# Reading a binding site on a Phytophthora protein

A tryptophan, the bulkiest of side chains, sits beside an isoleucine in a loop of our target, a pectinesterase inhibitor domain-containing protein from Phytophthora. Helices and strands complete the site, and facing it is a helical minibinder of 65 residues.

Target sequence: MATATSTLLVLLSAWTMATAVASLSSGEEAKVSADLLRAIQSDNARVDILVQLASPAQALQDSCDRSDLSALDRAQQASCVAETLQNFAEQTQQPMKDLLAQHSNLFDSSTFLWISNSVAVKDACQELVMVLARLDAVEKIDLEQVLEIQAGFDVFAAE

Starting binder: RRLFRLQMQVLVEMAEQGSMSDEEFLESAKQLVDASGDESLFEAFERAKGNPDDLFEVFKEFAER

The predicted pose of the binder on its target:
């Protein structure tokens, strides 16, 4: 009898709306972490995500690893890295800013950071994650971590 | 690895120079820790959470590794 197998398959596949996320190409799906894929299979899921844009690693290597910069001074080396990261973010983040403005109903808020070249997006829905996964500028999308140790500080709340 | 160390170094130096607000420093530090996947850094970040001076020392130590 296939009863036990059919029950497990039905439970695992009962979320046919998750098939919209699974319809991403393999390259697009690879951008989305397994934890995030699971989190957005639920109806009406809203999740906090971290969107990683293009890596600045090559730009840093090209601009700041050159021996002629001989930046033995930590402050001068840090200035090279900071300027390169800021310029790279400025060059790469505008399309994402425009896209999020066009989809403002699909999330609550966003925060762009130049150091990591990433975007934190609060209360993102499944549709937004799919839109982002299809964007060439997006390298990775993951759940923003919620740390259980952070909740321990609430134990000291004033009476 | 090398990218992460450079990012940590720039964060520390900008905070030392006063070129970064405490709020910007905390948010940047959080995102770097999240991206690192380093459990020892994650634990150090959690112990210092909410205190920019403690986070600065954590990042300074990790940047030296």
């Amino acid at each position: 009898m296939a009863t036990a197998t059919s029950t497990l398959l039905v439970l695992l596949s009962a979320w046919t709306m998750a098939t919209a996320v699974a319809s991403l190409s393999s390259g697009e799906e690879a951008k989305v972490s397994a934890d995030l894929l699971r989190a957005i299979q639920s109806d009406n899921a809203r999740v906090d995500i971290l969107v990683q844009l293009a890596s600045p690693a090559q730009a840093l290597q090209d601009s700041c690893d050159r021996s002629d910069l001989s930046a033995l001074d930590r402050a001068q080396q840090a200035s090279c890295v900071a300027e390169t990261l800021q310029n790279f973010a400025e060059q790469t983040q505008q399309p994402m800013k425009d896209l999020l403005a066009q989809h403002s109903n699909l999330f609550d808020s966003s925060t762009f950071l130049w150091i990591s070249n990433s975007v934190a997006v609060k209360d993102a829905c499944q549709e937004l994650v799919m839109v982002l996964a299809r964007l060439d500028a997006v390298e990775k999308i993951d759940l923003e971590q919620v740390l259980e140790i952070q909740a321990g500080f609430d134990v000291f709340a004033a009476e | 690895r090398r990218l992460f160390r450079l990012q940590m170094q720039v964060l520390v130096e900008m905070a030392e120079q006063g070129s970064m607000s405490d709020e910007e420093f905390l948010e940047s530090a959080k995102q770097l820790v999240d991206a690192s996947g380093d459990e020892s850094l994650f634990e150090a970040f959690e112990r210092a959470k909410g205190n920019p001076d403690d986070l600065f020392e954590v990042f300074k130590e990790f940047a030296e590794r």

Every structure and outcome here comes from computer prediction, with no laboratory measurement behind it. Each candidate makes swaps in the binder and is compared with the reference, the best design so far.

## 1. Q31V/K49R

Binder Gln31, in helix 2, touches target Leu50 and Leu113 and hydrogen-bonds to Ser118; binder Lys49, in a loop, meets target Gln150. How do valine and arginine compare?

Result: The candidate outperforms the start in silico and becomes the reference. Val31 keeps target Leu113, Arg49 finds Ile149, and binder Val10 gains Ile115. Valine may suit the greasy strand surface, but neither swap can be credited alone.

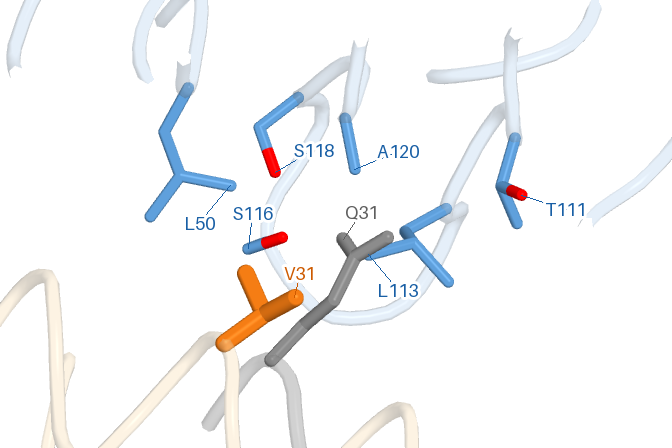
Q31V near target Leu50, Leu113 and Ser118, with the old side chain gray, the new one orange and target residues blue. Each close-up shows one of several predicted models, with close polar atoms joined by dashes; some don't hold up in repeat predictions, and the text doesn't count them.

## 2. Q7L/V10W

In binder helix 1, Gln7 hydrogen-bonds to the backbone of target Ile115, while Val10 nestles against Val81, Ala82, Trp114 and Ile115. What does more hydrophobic surface do here?

Result: The modelled interface deteriorates sharply, and the binder has no reliable placement. Leucine cannot make that hydrogen bond, and tryptophan is probably too large; either could be responsible.

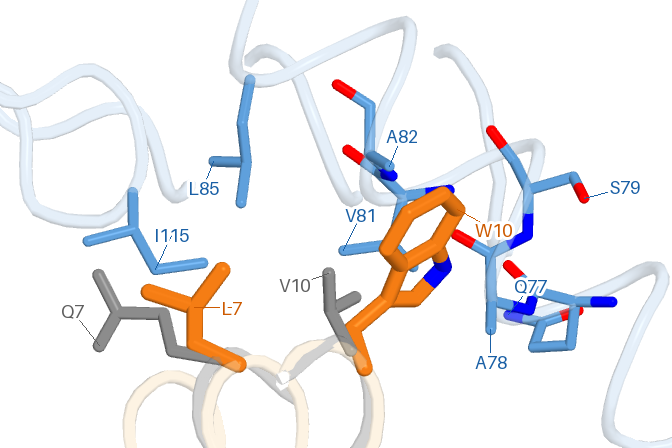
Q7L/V10W overlaid on the earlier pose, near target Val81, Ala82 and Ile115.

## 3. Q9W/E23V

Binder Gln9, in helix 1, grazes target Arg74, and Glu23, in helix 2, has no lasting partner. What happens with tryptophan and valine?

Result: Predicted binding holds about level, so the reference stays. Trp9 lies against target Gln77 and Ala78, Val23 remains unengaged, and binder Met14 trades Trp114 for Ala82. Gains and losses may cancel.

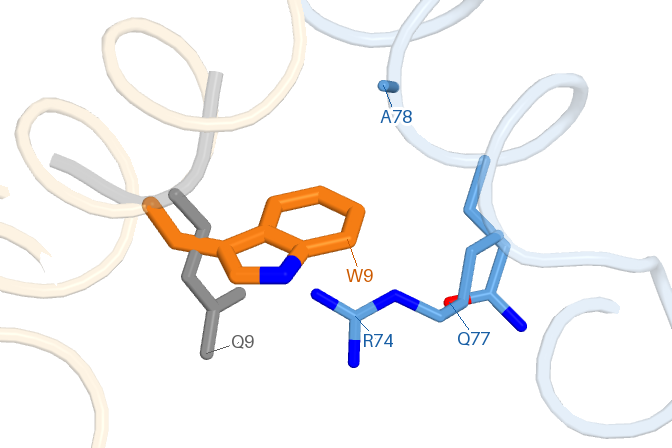
Q9W beside target Arg74, Gln77 and Ala78.

## 4. L6M/K30Q

Binder Leu6, in helix 1, rests on target Val81. Binder Lys30, in helix 2, pairs with target Glu144 and touches Leu147, but lies near the like charge of Lys122. How do methionine and neutral glutamine fare?

Result: The pair is expected to hurt and is dropped. Met6 keeps Val81, whereas Gln30 loses steady contact. The missing salt bridge is a plausible, unisolated cause.

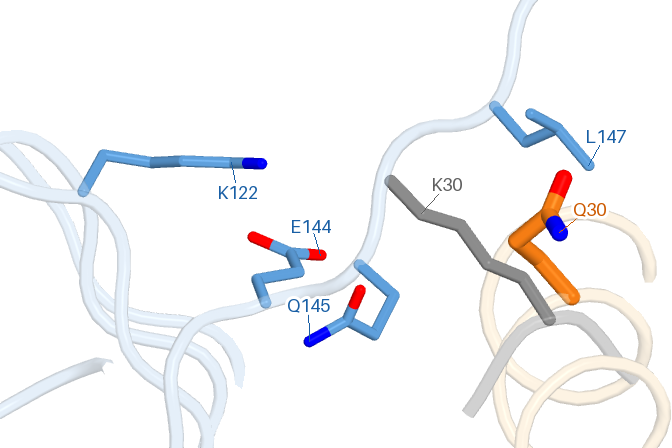
K30Q near target Lys122, Glu144 and Leu147.

## 5. Q7R

Binder Gln7 both packs against target Ile115 and bonds to its backbone. What does a longer, charged donor change?

Result: The prediction hardly moves, and the swap is set aside. Arg7 keeps the bond and reaches target Leu60 and Leu85. The pose shifts, however, and binder Leu3 leaves Pro56 while Val31 leaves Leu113, perhaps offsetting the gain.

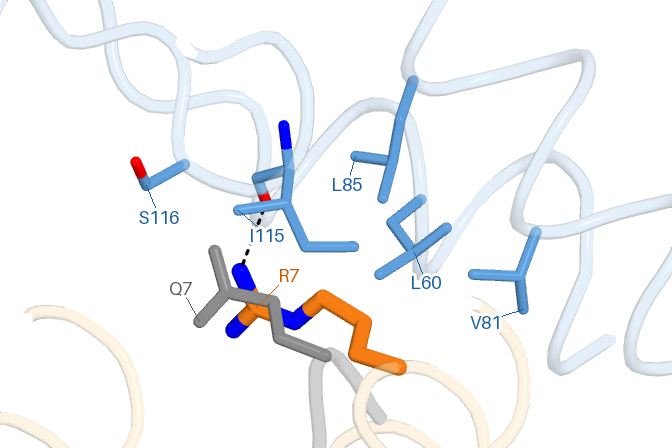
Q7R among target Leu60, Leu85 and Ile115.

## 6. R2F/R49L

Two binder loop arginines are next: Arg2 forms a salt bridge with target Asp65, and Arg49 leans on Ile149. What if both turn hydrophobic?

Result: This candidate underperforms in silico and is discarded. Leu49 still touches Ile149, but Phe2 finds no stable partner. Losing the Asp65 bridge may matter, though position 49 could contribute.

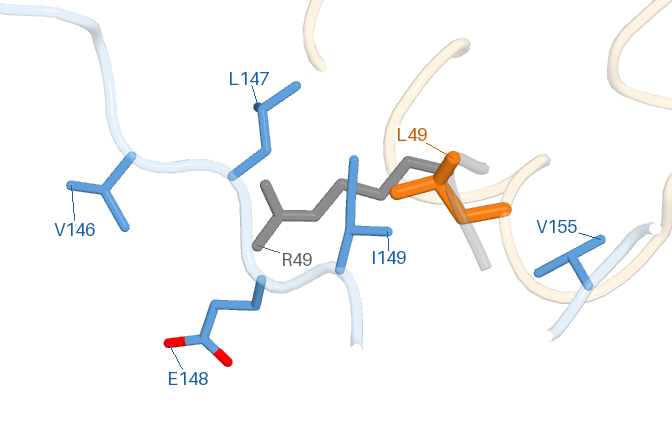
R49L near target Leu147, Glu148 and Ile149.

## 7. E13F

Binder Glu13, in helix 1, lies over target Ala75 and Ala78. Does an aromatic ring make a difference?

Result: The modelled interface is about as good as before, and Glu13 stays. Phe13 covers the same alanines, suggesting that this position needs no particular charge.

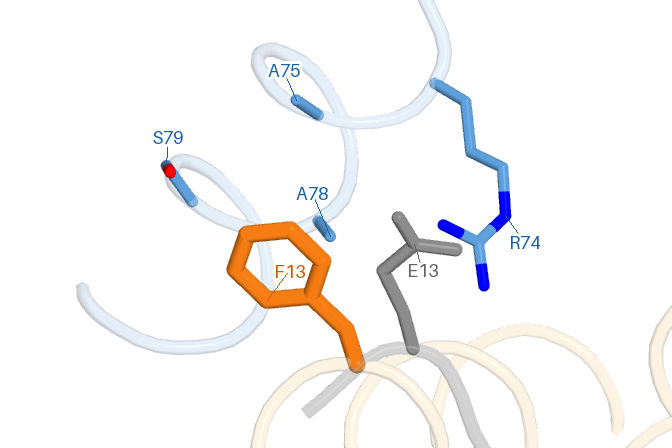
E13F beside target Ala75 and Ala78.

## 8. F42V

Binder Phe42, in helix 3, contacts target Gln145 and Leu147. What follows from shrinking it to valine?

Result: Little changes in silico, and the reference stands. Val42 no longer holds on to the target, so the ring's contacts probably contribute little in this pose.

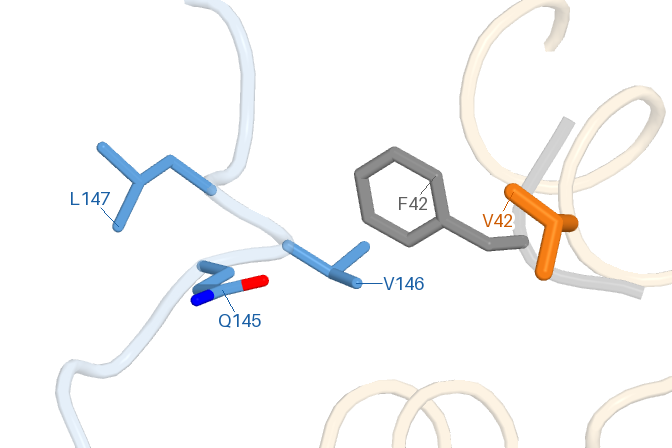
F42V near target Gln145, Val146 and Leu147.

## 9. V10D/E13D

Binder Val10 sits between the target's Val81 helix and Ile115 loop, and Glu13 covers the nearby alanines. How does aspartate do at both positions?

Result: The pair is predicted to destabilize the complex severely, with no dependable pose. Since position 13 tolerates phenylalanine, the likelier culprit is Asp10, a charge pushed among nonpolar groups.

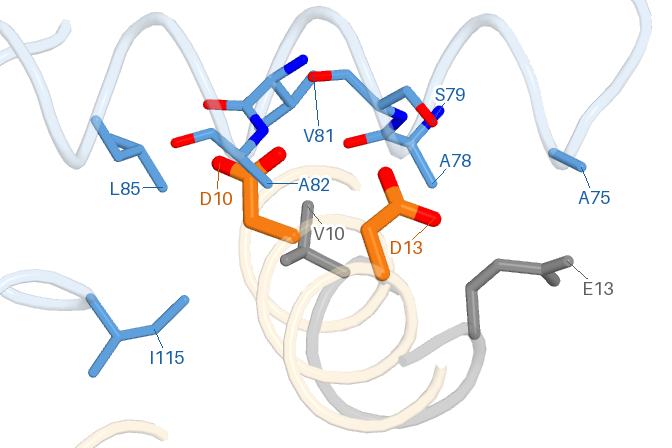
V10D/E13D overlaid on the earlier pose, near target Ala78, Val81 and Ile115.

## 10. E46M/R49K

Binder Glu46, in helix 3, only brushes target Val146, Leu147 and Glu148, while Arg49 touches Ile149. What do methionine and a return to lysine bring?

Result: The modelled interface deteriorates, and neither swap is kept. Met46 picks up target Ile149, and Lys49 merely skims Phe153. Arginine may be preferable at 49, but it is never tested alone.

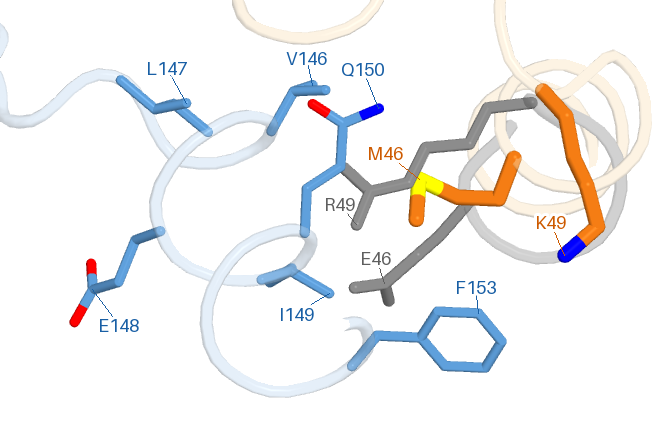
E46M/R49K near target Leu147, Ile149 and Phe153.

## 11. L3Y

Binder Leu3, just before helix 1, touches target Pro56. How does tyrosine behave there?

Result: The swap is predicted to stabilize the complex, giving a new reference. Tyr3 packs against target Leu60 and Val81 and hydrogen-bonds to the Leu60 backbone. The pose shifts, bringing binder Leu6 onto Arg74, Gln77 and Ala78, although the Lys30 salt bridge is lost. A ring with a polar tip seems to suit this mixed surface.

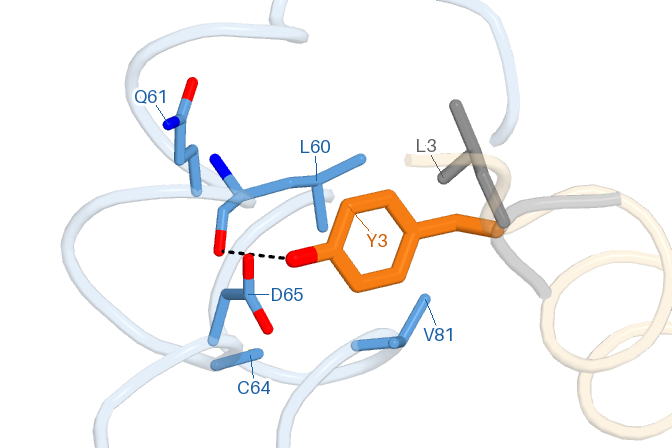
L3Y near target Leu60, Cys64 and Val81, with the old binder overlaid on the new pose.

## 12. Q7A/V31N

Binder Gln7 still bonds to target Ile115, and Val31 now touches Leu50 and Ser116. What comes of alanine and asparagine?

Result: The candidate underperforms badly in silico and is dropped. Ala7 touches Ile115 without the bond, Asn31 meets target Leu113, and a shifted pose takes binder Tyr3 off its Leu60 bond. As in candidate 2, removing the donor at 7 is suspect, but again it has company.

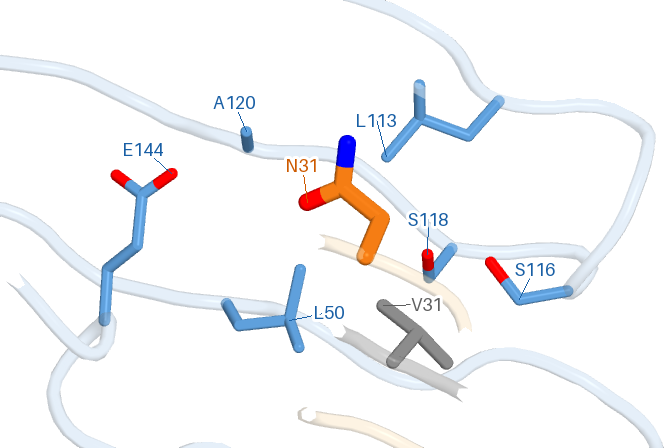
V31N near target Leu50, Leu113 and Ser116.

## 13. Q9I/L32I

Binder Gln9 now hydrogen-bonds to target Arg74 and touches Ala78; Leu32, in helix 2, scarcely reaches Ile115. Does isoleucine suit these positions?

Result: These swaps are expected to hurt, so the reference remains. Ile9 touches Arg74 but cannot bond to it, Ile32 stays marginal, and binder Tyr3 loses its bond too. The lost bonds may explain it; candidate 3 tolerated tryptophan at 9 when Gln9 had none to lose.

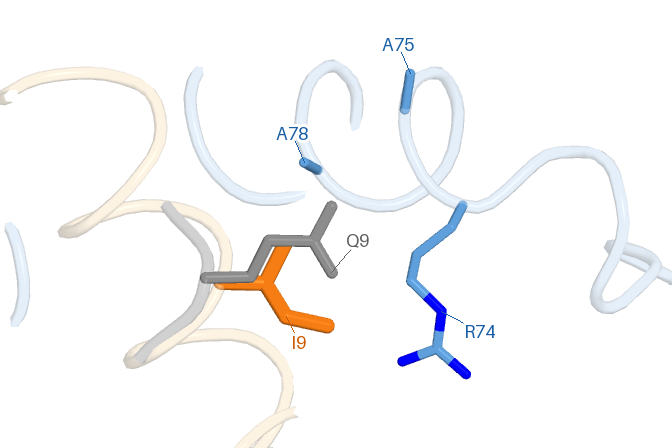
Q9I beside target Arg74, Ala75 and Ala78.

## 14. V10T

Binder Val10 contacts target Ala78, Val81, Ala82, Trp114 and Ile115. What happens when a hydroxyl replaces a methyl?

Result: Predicted binding weakens, and valine stays. Thr10 loses Trp114, the pose shifts, and binder Tyr3 gives up Val81 and its Leu60 bond. With shape nearly unchanged, polarity is the likely problem.

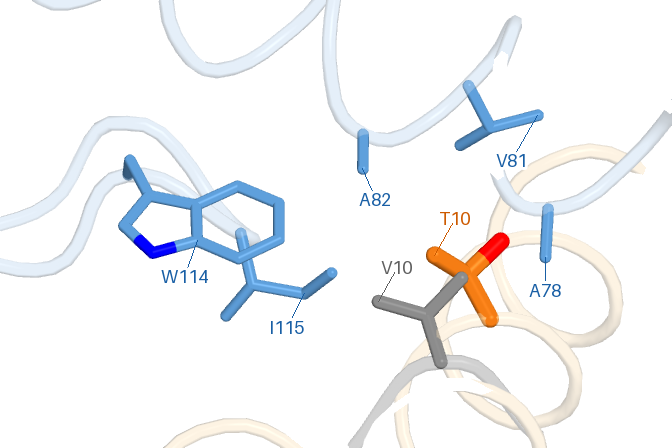
V10T among target Val81, Ala82, Trp114 and Ile115.

## 15. Q7R

Binder Gln7 retains its hold on target Ile115. What does arginine do with Tyr3 present?

Result: The modelled interface improves greatly, and this becomes the reference. Arg7 keeps the backbone bond, packs against target Leu85, Ile115 and Phe156, and pairs with Glu159. As the pose shifts, binder Arg1 bridges to Asp154, Tyr3 meets Glu159, and Phe4 meets Phe156. Only Tyr3 separates this from candidate 5, so it probably positions the binder to engage the target's tail.

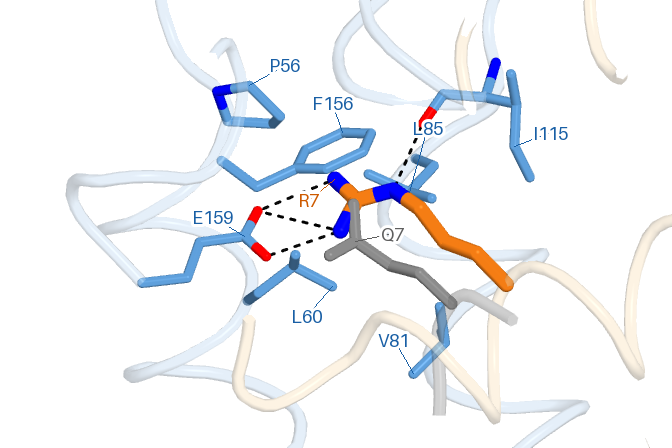
Q7R among target Leu85, Ile115, Phe156 and Glu159.

## 16. E46R

Binder Glu46 now rests on target Leu147. What does reversing its charge do?

Result: It is a draw in silico, and the reference is kept. Arg46 only grazes target Phe156. Binder Phe42 gains Leu147, while Arg1, Tyr3 and Phe4 lose contacts with the tail. The contacts do not explain why the outcome holds.

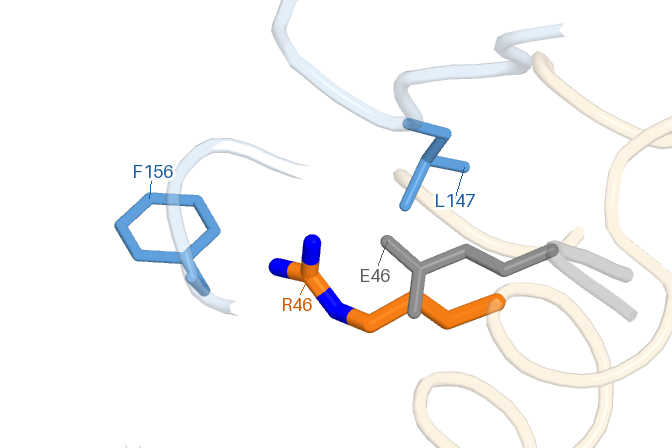
E46R near target Leu147 and Phe156.

## 17. V10I/F42I

Binder Val10 touches target Ala78, Ala82, Trp114 and Ile115, and Phe42 lies on Glu148 and Ile149. How does isoleucine compare at each?

Result: The pair is predicted to destabilize the complex and is dropped. Ile10 gains Val81 but loses Trp114 and Ile115, Ile42 disengages, and binder Tyr3 loses its Leu60 bond. Shrinking Phe42 was tolerated in an earlier pose, so crowding at 10 is the tentative explanation.

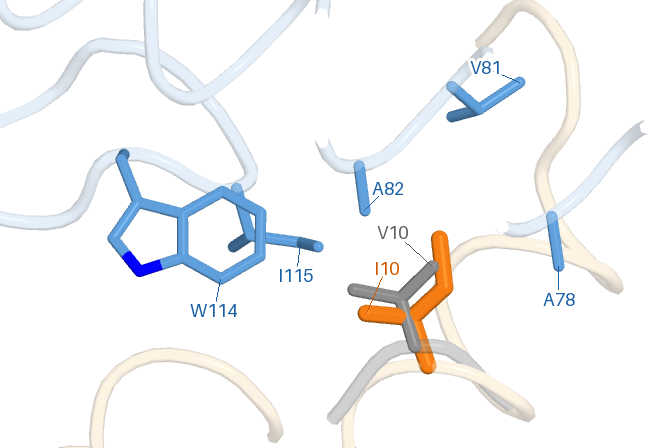
V10I among target Ala78, Val81, Trp114 and Ile115.

## What this target wants

The best design is candidate 15, carrying L3Y/Q7R/Q31V/K49R. It far outperforms the start in silico, with a confidently predicted interface.

Final binder: RRYFRLRMQVLVEMAEQGSMSDEEFLESAKVLVDASGDESLFEAFERARGNPDDLFEVFKEFAER

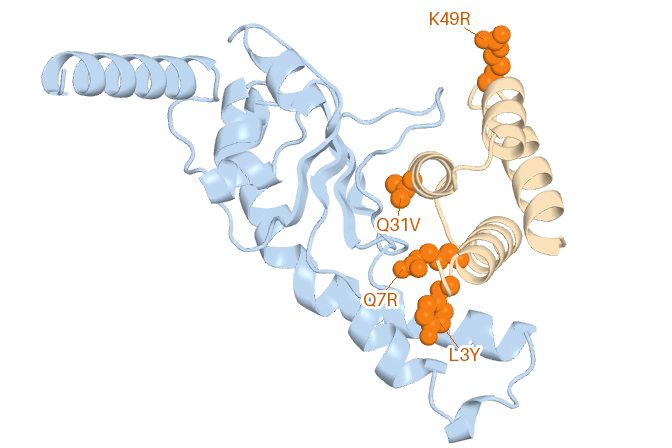
The final complex, with the target pale blue, the binder pale orange and side chains that differ from the start as orange spheres.

The predictions favor an interface carried by binder helix 1 and the loop before it. Position 3 favors tyrosine, which packs on target Leu60 and bonds to its backbone. Alongside it, position 7 favors arginine, long enough to bond to the Ile115 backbone and pair with Glu159. Position 10 favors small, nonpolar valine against target Ala82, Trp114 and Ile115.

Paired swaps give weaker support for keeping binder Val31 by target Leu50, Arg2 by Asp65, Gln9 by Arg74, and Arg49. Binder positions 13, 23, 42 and 46 each tolerate a swap without predicted gain.

The predictions argue against polarity or extra bulk at position 10 and, less directly, against removing the hydrogen-bond donor at 7. They also caution against judging a swap in only one background, since its value can depend on its neighbours.